Scientist: This site poses a mixed chemical problem: its helices and loops set greasy and aromatic side chains among hydroxyls, histidines and charges, and a binder has to suit them all. The target is Rpo4, an archaeal RNA polymerase subunit, and the binder is a nanobody.

Target: MRVEEDYVSLAEIKALLEKEKEARGELSQEQQYALSHSTTFAKIDIAKIPAMMKELMEIPMMSTFNAAKIVDLLPTHLDDVRAIFAKERFSLSKEDAEKVLEIVAKYL

Starting nanobody: EVQLVESGGGVVQPGGSLRLSCVASRISVSTYIMAWYRQTPGNQRDWLATILDSGLTFYADSVKGRFTVSRDNAKNTVYLQMNSLRPEDTALYYCRDVNDNYWGQGTLVTVSS

Predicted structure:
């Protein structure tokens, strides 16, 4: 698996949002969601990643690159799944985006 | 720290129904990701169902169409409705706070004629 340069790790996201919250005293709703998500998922078992990648790669139009993004970010909302594909020339169907969420829910 | 208390287990005949409850404290089930698992002796815990903080629900293939996860935010409780129970559903059932990775003590379900 190759993880490309465009990713900010969950640990880095957590640290940035904690610093922002301390500096401003409050986070936006999106920032609060991101802090909760990164705090929760920093503990994912690296040993489970190959199996999770295999299931994700069974989804039509799924690339190794986007599957790796999903594994790193562990999205739990449809909008977050679709944002991962925002630079693609296609969009995931609702059914395929929900399958991503199912796989994430299984491996959390 | 989080506390999760499962209840509602018992003995039921094949084809029967049972509703498990998981009462949470120190977290709000309305904003947390909550899940149900089960375990038979000598085996790993098997994932059964998840309710995301958005309210979306997902199920393992083995229980789709028979089990339903839900929550009651006023009671801070997550439920697992189990229908069309089979002997292979006999297990210790656990509720999990996925965000903090806390588990309840489990509630035993026995499906036997």
């Amino acid at each position: 698996m190759r993880v490309e340069e465009d990713y900010v790790s969950l640990a880095e996201i957590k640290a940035l949002l904690e610093k922002e919250k301390e500096a401003r005293g409050e986070l936006s709703q999106e920032q609060q969601y991101a802090l909760s998500h990164s705090t929760t998922f920093a503990k994912i078992d690296i040993a489970k990643i190959p199996a999770m990648m295999k299931e994700l790669m069974e989804i039509p139009m799924m690339s190794t690159f986007n599957a790796a993004k999903i594994v790193d970010l562990l999205p739990t909302h449809l909008d977050d799944v679709r944002a991962i594909f925002a630079k693609e020339r296609f969009s995931l169907s609702k059914e395929d985006a929900e399958k991503v969420l199912e796989i994430v829910a299984k491996y959390l | 720290e989080v506390q999760l208390v499962e209840s509602g287990g018992g003995v039921v005949q094949p084809g029967g129904s049972l509703r498990l409850s998981c009462v949470a404290s120190r977290i709000s089930v309305s904003t947390y990701i909550m899940a149900w698992y089960r375990q038979t002796p000598g085996n790993q815990r098997d994932w059964l169902a998840t309710i995301l903080d958005s309210g979306l629900t997902f199920y393992a293939d083995s229980v789709k169409g028979r089990f339903t996860v839900s929550r009651d935010n006023a009671k801070n409780t997550v439920y697992l409705q189990m229908n069309s129970l089979r002997p292979e559903d006999t297990a210790l059932y656990y509720c999990r706070d996925v965000n903090d990775n806390y588990w309840g003590q489990g509630t035993l379900v026995t499906v036997s004629s």

Colleague: All the structures and binding effects here are computed, and none has been tested experimentally. Numbering runs sequentially along each chain, with no antibody scheme.

Initially, the binder's Ile33 in CDR1 and Leu52 in CDR2 rest on target Thr76. Also in CDR2, Asp53 hydrogen-bonds to target His77, Thr50 touches Ala105, and Phe58 covers Leu101, Glu102 and Ala105. Framework Trp47 lies against target Ala105 and Lys106, while framework Lys64 forms a salt bridge with Glu102, which also has the binder's Asp61 nearby. In CDR3, Arg96 and Val98 meet the target's terminal Leu108.

Each round mutates the binder's best version so far, the template, and is compared with it.

Scientist: How's binding affected by aspartate 53 to asparagine with leucine 56 to tyrosine?

Colleague: Very negatively, the predictions say. In the template, Asp53 hydrogen-bonds to target His77, and Leu56, also in CDR2, grazes target Leu101. The variant has no reliable placement, so I can't separate the lost charge from the added bulk.

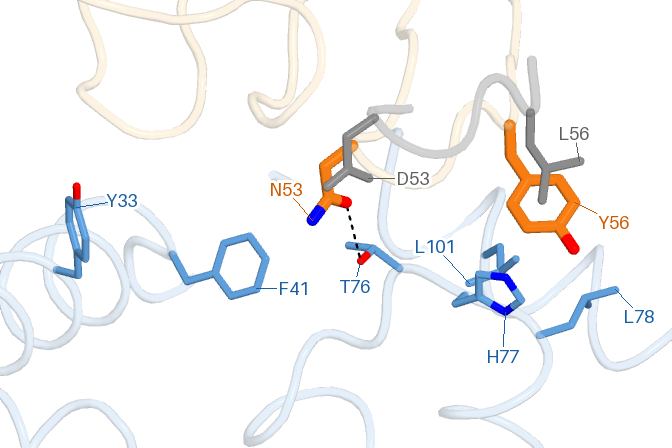
Aspartate 53 to asparagine and leucine 56 to tyrosine near target His77 and Leu101, with old side chains gray, new ones orange and target residues blue. In every panel, a dashed line is a polar contact in that particular model; the text counts only contacts that most of the models share.

Scientist: Should I expect leucine 52 to phenylalanine with arginine 96 to aspartate to boost binding?

Colleague: No, expect a steep decline. Leu52 rests on target Thr76, and Arg96 donates a hydrogen bond to the backbone of target Leu108. Aspartate can't ordinarily donate that bond, but the complex is too uncertain to blame either mutation.

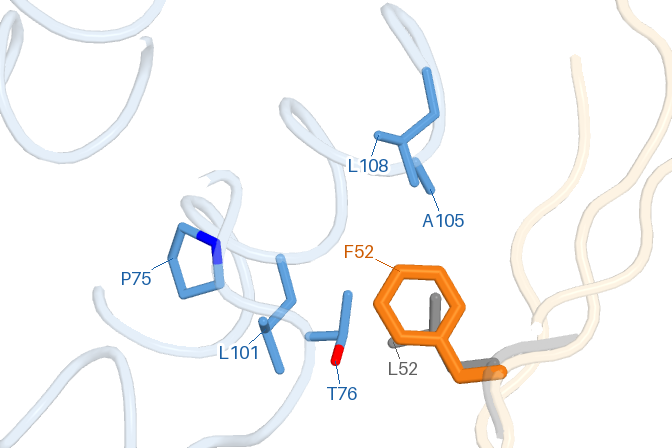
Leucine 52 to phenylalanine, with target Pro75, Thr76 and Leu101.

Scientist: Could serine 54 to tyrosine with phenylalanine 58 to histidine give the binder a tighter hold?

Colleague: No, a much looser hold is predicted. Ser54 in CDR2 only brushes target His77, whereas Phe58 spreads across target Leu101, Glu102 and Ala105. A smaller, polar ring may cover that patch poorly, although tyrosine could contribute to the loss, and no dependable pose emerges.

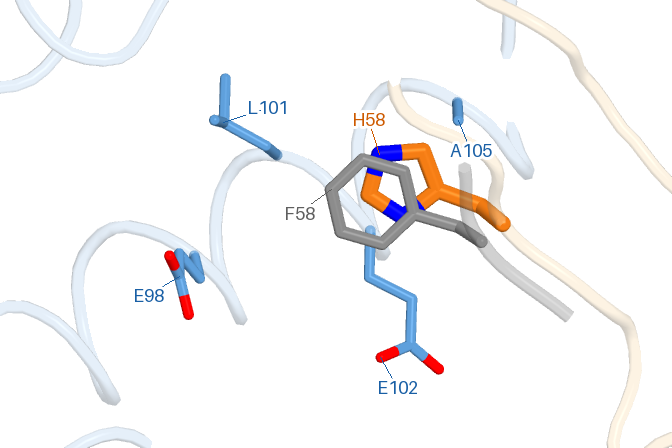
Phenylalanine 58 to histidine, with target Leu101, Glu102 and Ala105.

Scientist: What do serine 54 to arginine and tyrosine 59 to histidine do to binding?

Colleague: They improve it in the model, and this variant becomes the template. Where serine hardly reached target His77, Arg54 lies against it and forms a hydrogen bond, a natural role for a long side chain with a polar tip. CDR2 position 59 just skims target Glu102 before and after. The contacts point to arginine, but the mutations arrive together, so neither gets sole credit.

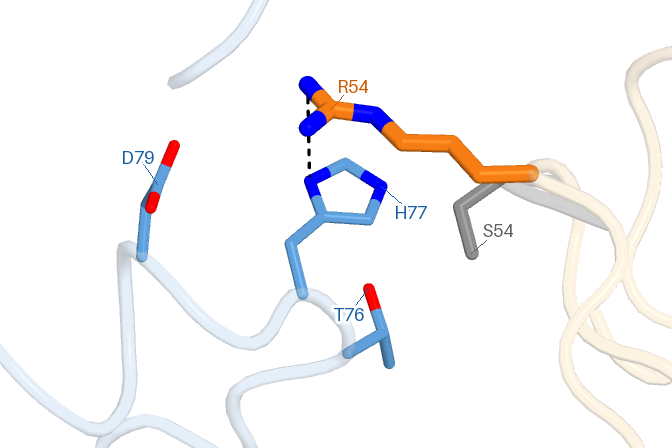
Serine 54 to arginine, with target Thr76, His77 and Asp79.

Scientist: Should I expect a boost from arginine 54 to asparagine with phenylalanine 58 to methionine?

Colleague: No, a large drop is likely. In this template Arg54 engages target His77, and Phe58 covers target Glu98, Leu101 and Glu102. Shortening one and removing the other's ring could disturb both patches, but the variant's contacts can't be trusted.

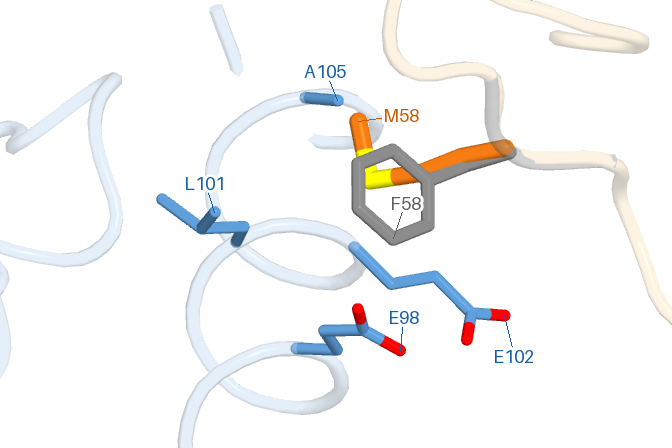
Phenylalanine 58 to methionine, overlaid on the earlier pose beside target Glu98, Leu101 and Glu102.

Scientist: Could leucine 52 to phenylalanine with aspartate 53 to glycine tighten the hold?

Colleague: No, the modelled hold loosens. Phe52 keeps target Thr76 and adds Ala105, but Gly53 gives up the bond to target His77 and scarcely touches Tyr33. Elsewhere, binder Arg54 gains a salt bridge to target Glu30 and contact with Tyr33, and binder Asn99 bonds to the backbone of target Ser36. These gains apparently don't repay the losses, perhaps including that His77 bond.

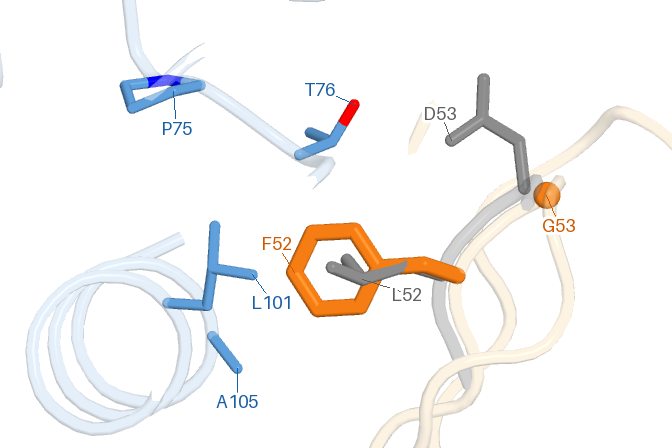
Leucine 52 to phenylalanine and aspartate 53 to glycine, with the old binder overlaid on the new pose near target Thr76 and Ala105.

Scientist: How's binding affected by aspartate 53 to glutamate with arginine 54 to glutamate?

Colleague: It's predicted to suffer badly. Both original residues hydrogen-bond to target His77. The variant sits differently, with Glu53 finding no stable partner and Glu54 forming a salt bridge with the target's own Lys54. A new ion pair needn't be progress when the earlier arrangement is lost.

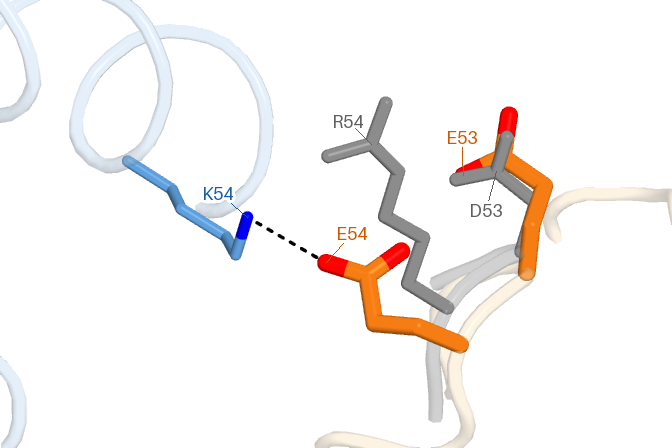
Aspartate 53 and arginine 54 to glutamate, with the old binder overlaid on the new pose near target Lys54.

Scientist: Should I expect aspartate 53 to asparagine alone to boost binding?

Colleague: No, expect a decline. Asn53 loses the bond to target His77 and only grazes Thr76. The two side chains have nearly the same shape, so I infer that the carboxylate matters. Glycine and glutamate also lose that bond in their paired variants, consistent with a need for both charge and the proper reach.

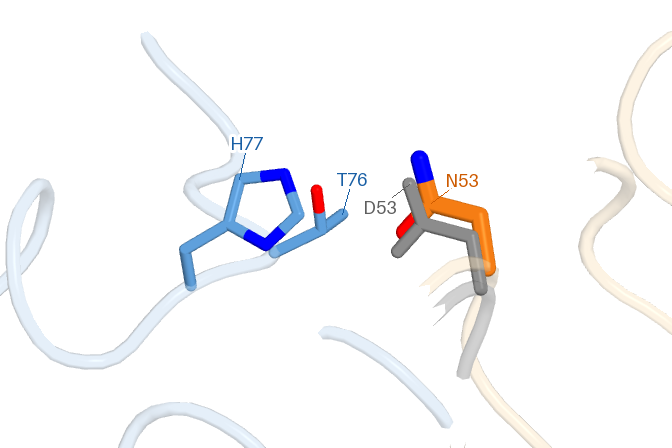
Aspartate 53 to asparagine, with target Thr76 and His77.

Scientist: Could threonine 50 to isoleucine give a tighter hold?

Colleague: No, the computed hold is far looser. Either residue touches target Ala105, but now binder Ile33 loses target Thr76, and binder Phe58 loses target Glu98. Replacing a hydroxyl with a larger hydrocarbon group may nudge the surfaces apart.

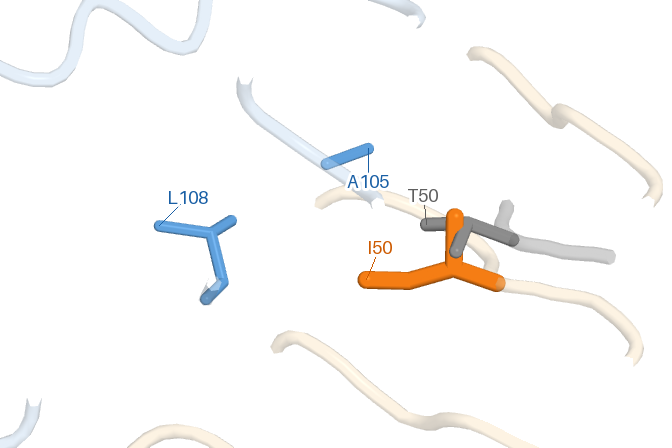
Threonine 50 to isoleucine, with target Ala105 and Leu108.

Scientist: How does binding respond to arginine 54 to leucine with asparagine 99 to serine?

Colleague: With a large predicted loss. Leu54 still leans on target His77, but its side chain can't hydrogen-bond. In CDR3, Asn99 brushes target Thr40, while Ser99 makes no lasting contact. Nonpolar contact with His77 may be insufficient, though either mutation could be responsible.

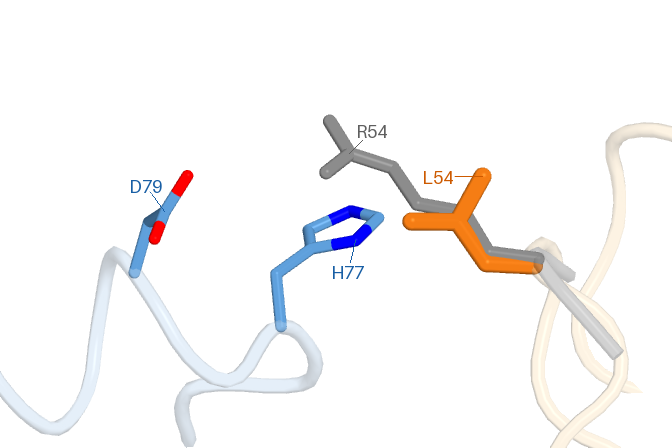
Arginine 54 to leucine, with target His77 and Asp79.

Scientist: Is a boost likely from isoleucine 33 to phenylalanine?

Colleague: No, expect a sharp decline. In this template the binder's Ile33 fits against target Phe41 and Thr76. Phenylalanine yields no credible pose despite being hydrophobic too, which suggests that this spot selects for shape.

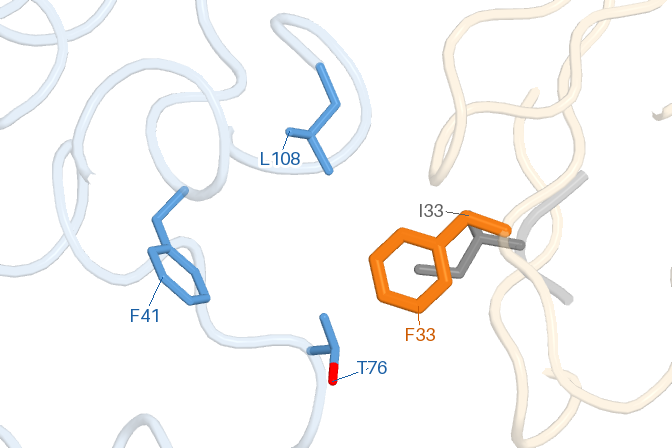
Isoleucine 33 to phenylalanine, with target Phe41, Thr76 and Leu108.

Scientist: Could phenylalanine 58 to leucine strengthen the hold?

Colleague: No, it weakens in the prediction. Leu58 retains target Leu101 and Glu102 but no longer reaches Glu98. A new salt bridge between binder Asp61 and target Lys99 doesn't make up the difference. Leucine seems only a partial substitute for the broad, flat ring.

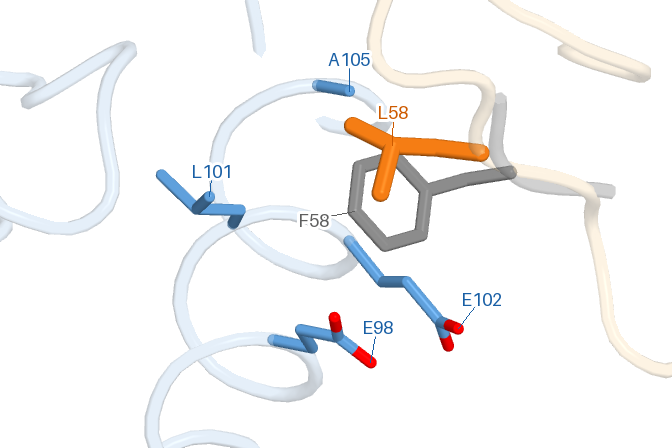
Phenylalanine 58 to leucine, with target Glu98, Leu101 and Glu102.

Scientist: How's binding affected by leucine 52 to arginine?

Colleague: Very negatively, by the model's estimate. Leu52 offers target Thr76 a compact nonpolar surface, and with arginine the binder has no convincing placement. A long, charged side chain may be hard to accommodate there.

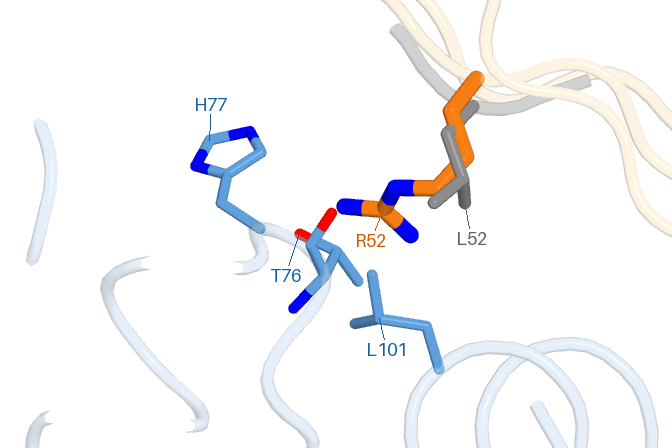
Leucine 52 to arginine, overlaid on the earlier pose near target Thr76, His77 and Leu101.

Scientist: Should I expect isoleucine 33 to proline with arginine 96 to serine to help binding?

Colleague: No, expect a major loss, with the new contacts unresolved. Proline could distort the backbone where Ile33 meets target Phe41 and Thr76, and serine is probably too short to replace Arg96's bond to the backbone of target Leu108. Their effects can't be separated.

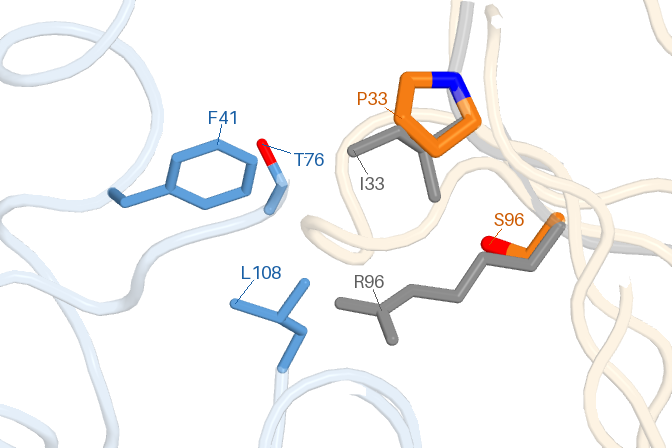
Isoleucine 33 to proline and arginine 96 to serine, overlaid on the earlier pose near target Phe41, Thr76 and Leu108.

Scientist: Could isoleucine 33 to histidine with phenylalanine 58 to asparagine tighten the grip?

Colleague: No, a far weaker grip is predicted, and no pose is trustworthy. Polar groups replace both the isoleucine against target Phe41 and Thr76 and the ring over target Glu98, Leu101 and Glu102. Burying them would mean shedding water, perhaps with little in return.

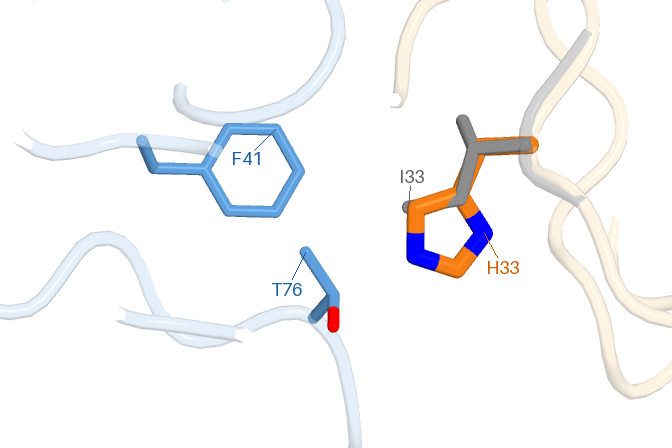
Isoleucine 33 to histidine, overlaid on the earlier pose near target Phe41 and Thr76.

Scientist: What does phenylalanine 58 to lysine do to binding?

Colleague: It lowers predicted binding severely. Target Glu98 and Glu102 might seem to invite a positive charge, but Phe58 lies against them and Leu101 as a nonpolar cover. Lysine gives no well-defined complex. Taken with leucine's milder loss, this suggests that nonpolar coverage matters more here than opposite charge.

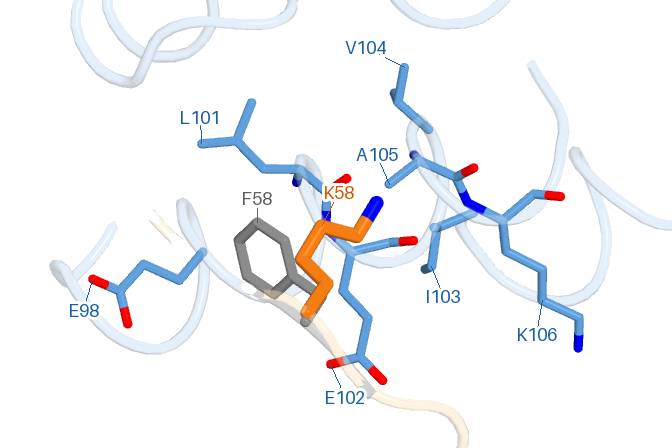
Phenylalanine 58 to lysine, overlaid on the earlier pose near target Glu98, Leu101 and Glu102.

Scientist: Should I expect asparagine 99 to leucine to boost binding?

Colleague: Yes, a boost is likely, and this becomes the template. Asn99 merely brushes target Thr40, whereas Leu99 nestles against target Tyr33 and His37 and makes a backbone hydrogen bond with Thr40. Those rings plausibly suit a hydrophobic neighbor. Binder Asp53 also gains a hydrogen bond to target Tyr33 and closer contact with both Tyr33 and His77, although binder Phe58 lets go of target Glu98. This mutation comes alone, so it earns the credit.

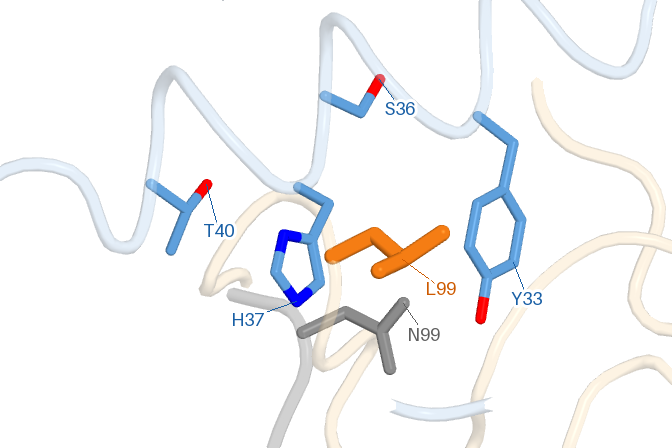
Asparagine 99 to leucine, with target Tyr33, His37 and Thr40.

Scientist: Could leucine 56 to valine give a tighter hold?

Colleague: No, a much looser one is expected. Leu56 now rests on target Glu98, and valine leaves the placement uncertain. Its shorter reach and branching near the backbone may matter, but that one contact hardly explains so large a loss.

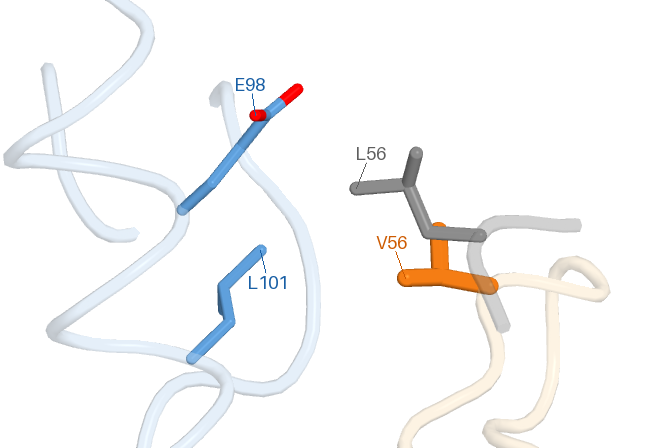
Leucine 56 to valine, with target Glu98 and Leu101.

Scientist: How's binding affected by tyrosine 32 to asparagine with isoleucine 33 to aspartate?

Colleague: Very negatively, according to the model, which finds no reliable pose. In CDR1, Tyr32 lightly touches target Gln32 and Ser36, and Ile33 rests on target Thr76. A charge at that nonpolar contact is a plausible cause, though losing the tyrosine may also hurt.

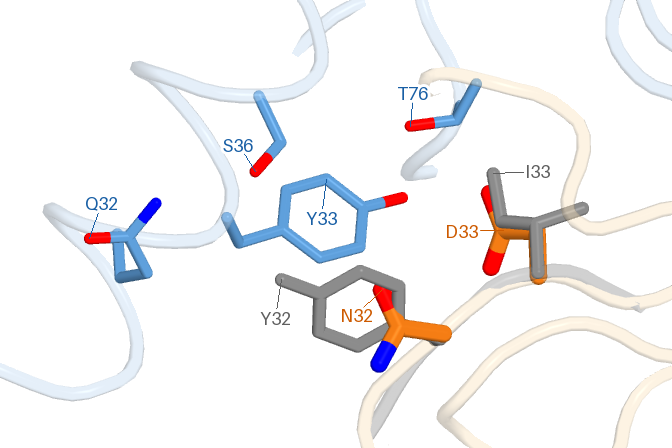
Tyrosine 32 to asparagine and isoleucine 33 to aspartate, overlaid on the earlier pose near target Gln32, Ser36 and Thr76.

Scientist: Which design comes out best overall?

Colleague: The one carrying serine 54 to arginine, tyrosine 59 to histidine and asparagine 99 to leucine. It's predicted to bind better than the start, with moderate confidence in its interface.

Its sequence is: EVQLVESGGGVVQPGGSLRLSCVASRISVSTYIMAWYRQTPGNQRDWLATILDRGLTFHADSVKGRFTVSRDNAKNTVYLQMNSLRPEDTALYYCRDVLDNYWGQGTLVTVSS

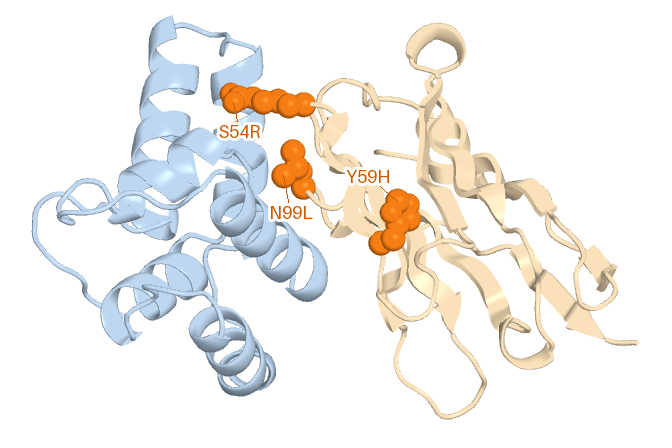
The whole final complex, with the target pale blue, the binder pale orange and side chains that differ from the start as orange spheres.

Scientist: So what does this target want from a binder?

Colleague: The predictions favor polar partners for target His77: a short carboxylate at binder position 53 and, less certainly, arginine at 54. They favor nonpolar side chains of particular shapes elsewhere: Leu99 against target Tyr33 and His37, Phe58 over Leu101 and Glu102, Ile33 by Thr76, Leu56 at Glu98, and leucine retained at 52. Small Thr50 suits target Ala105.

The best model also keeps binder Arg96 and Val98 at target Leu108, Trp47 on Ala105 and Lys106, and Lys64 paired with Glu102, though no round isolates their contributions.

The predictions argue against positive charge at binder positions 52 and 58, extra bulk at 33 and 50, trimming 56, and neutralizing 53. Both gains include a residue that barely reaches the target being replaced by one that engages it, while the main existing contacts stay largely in place.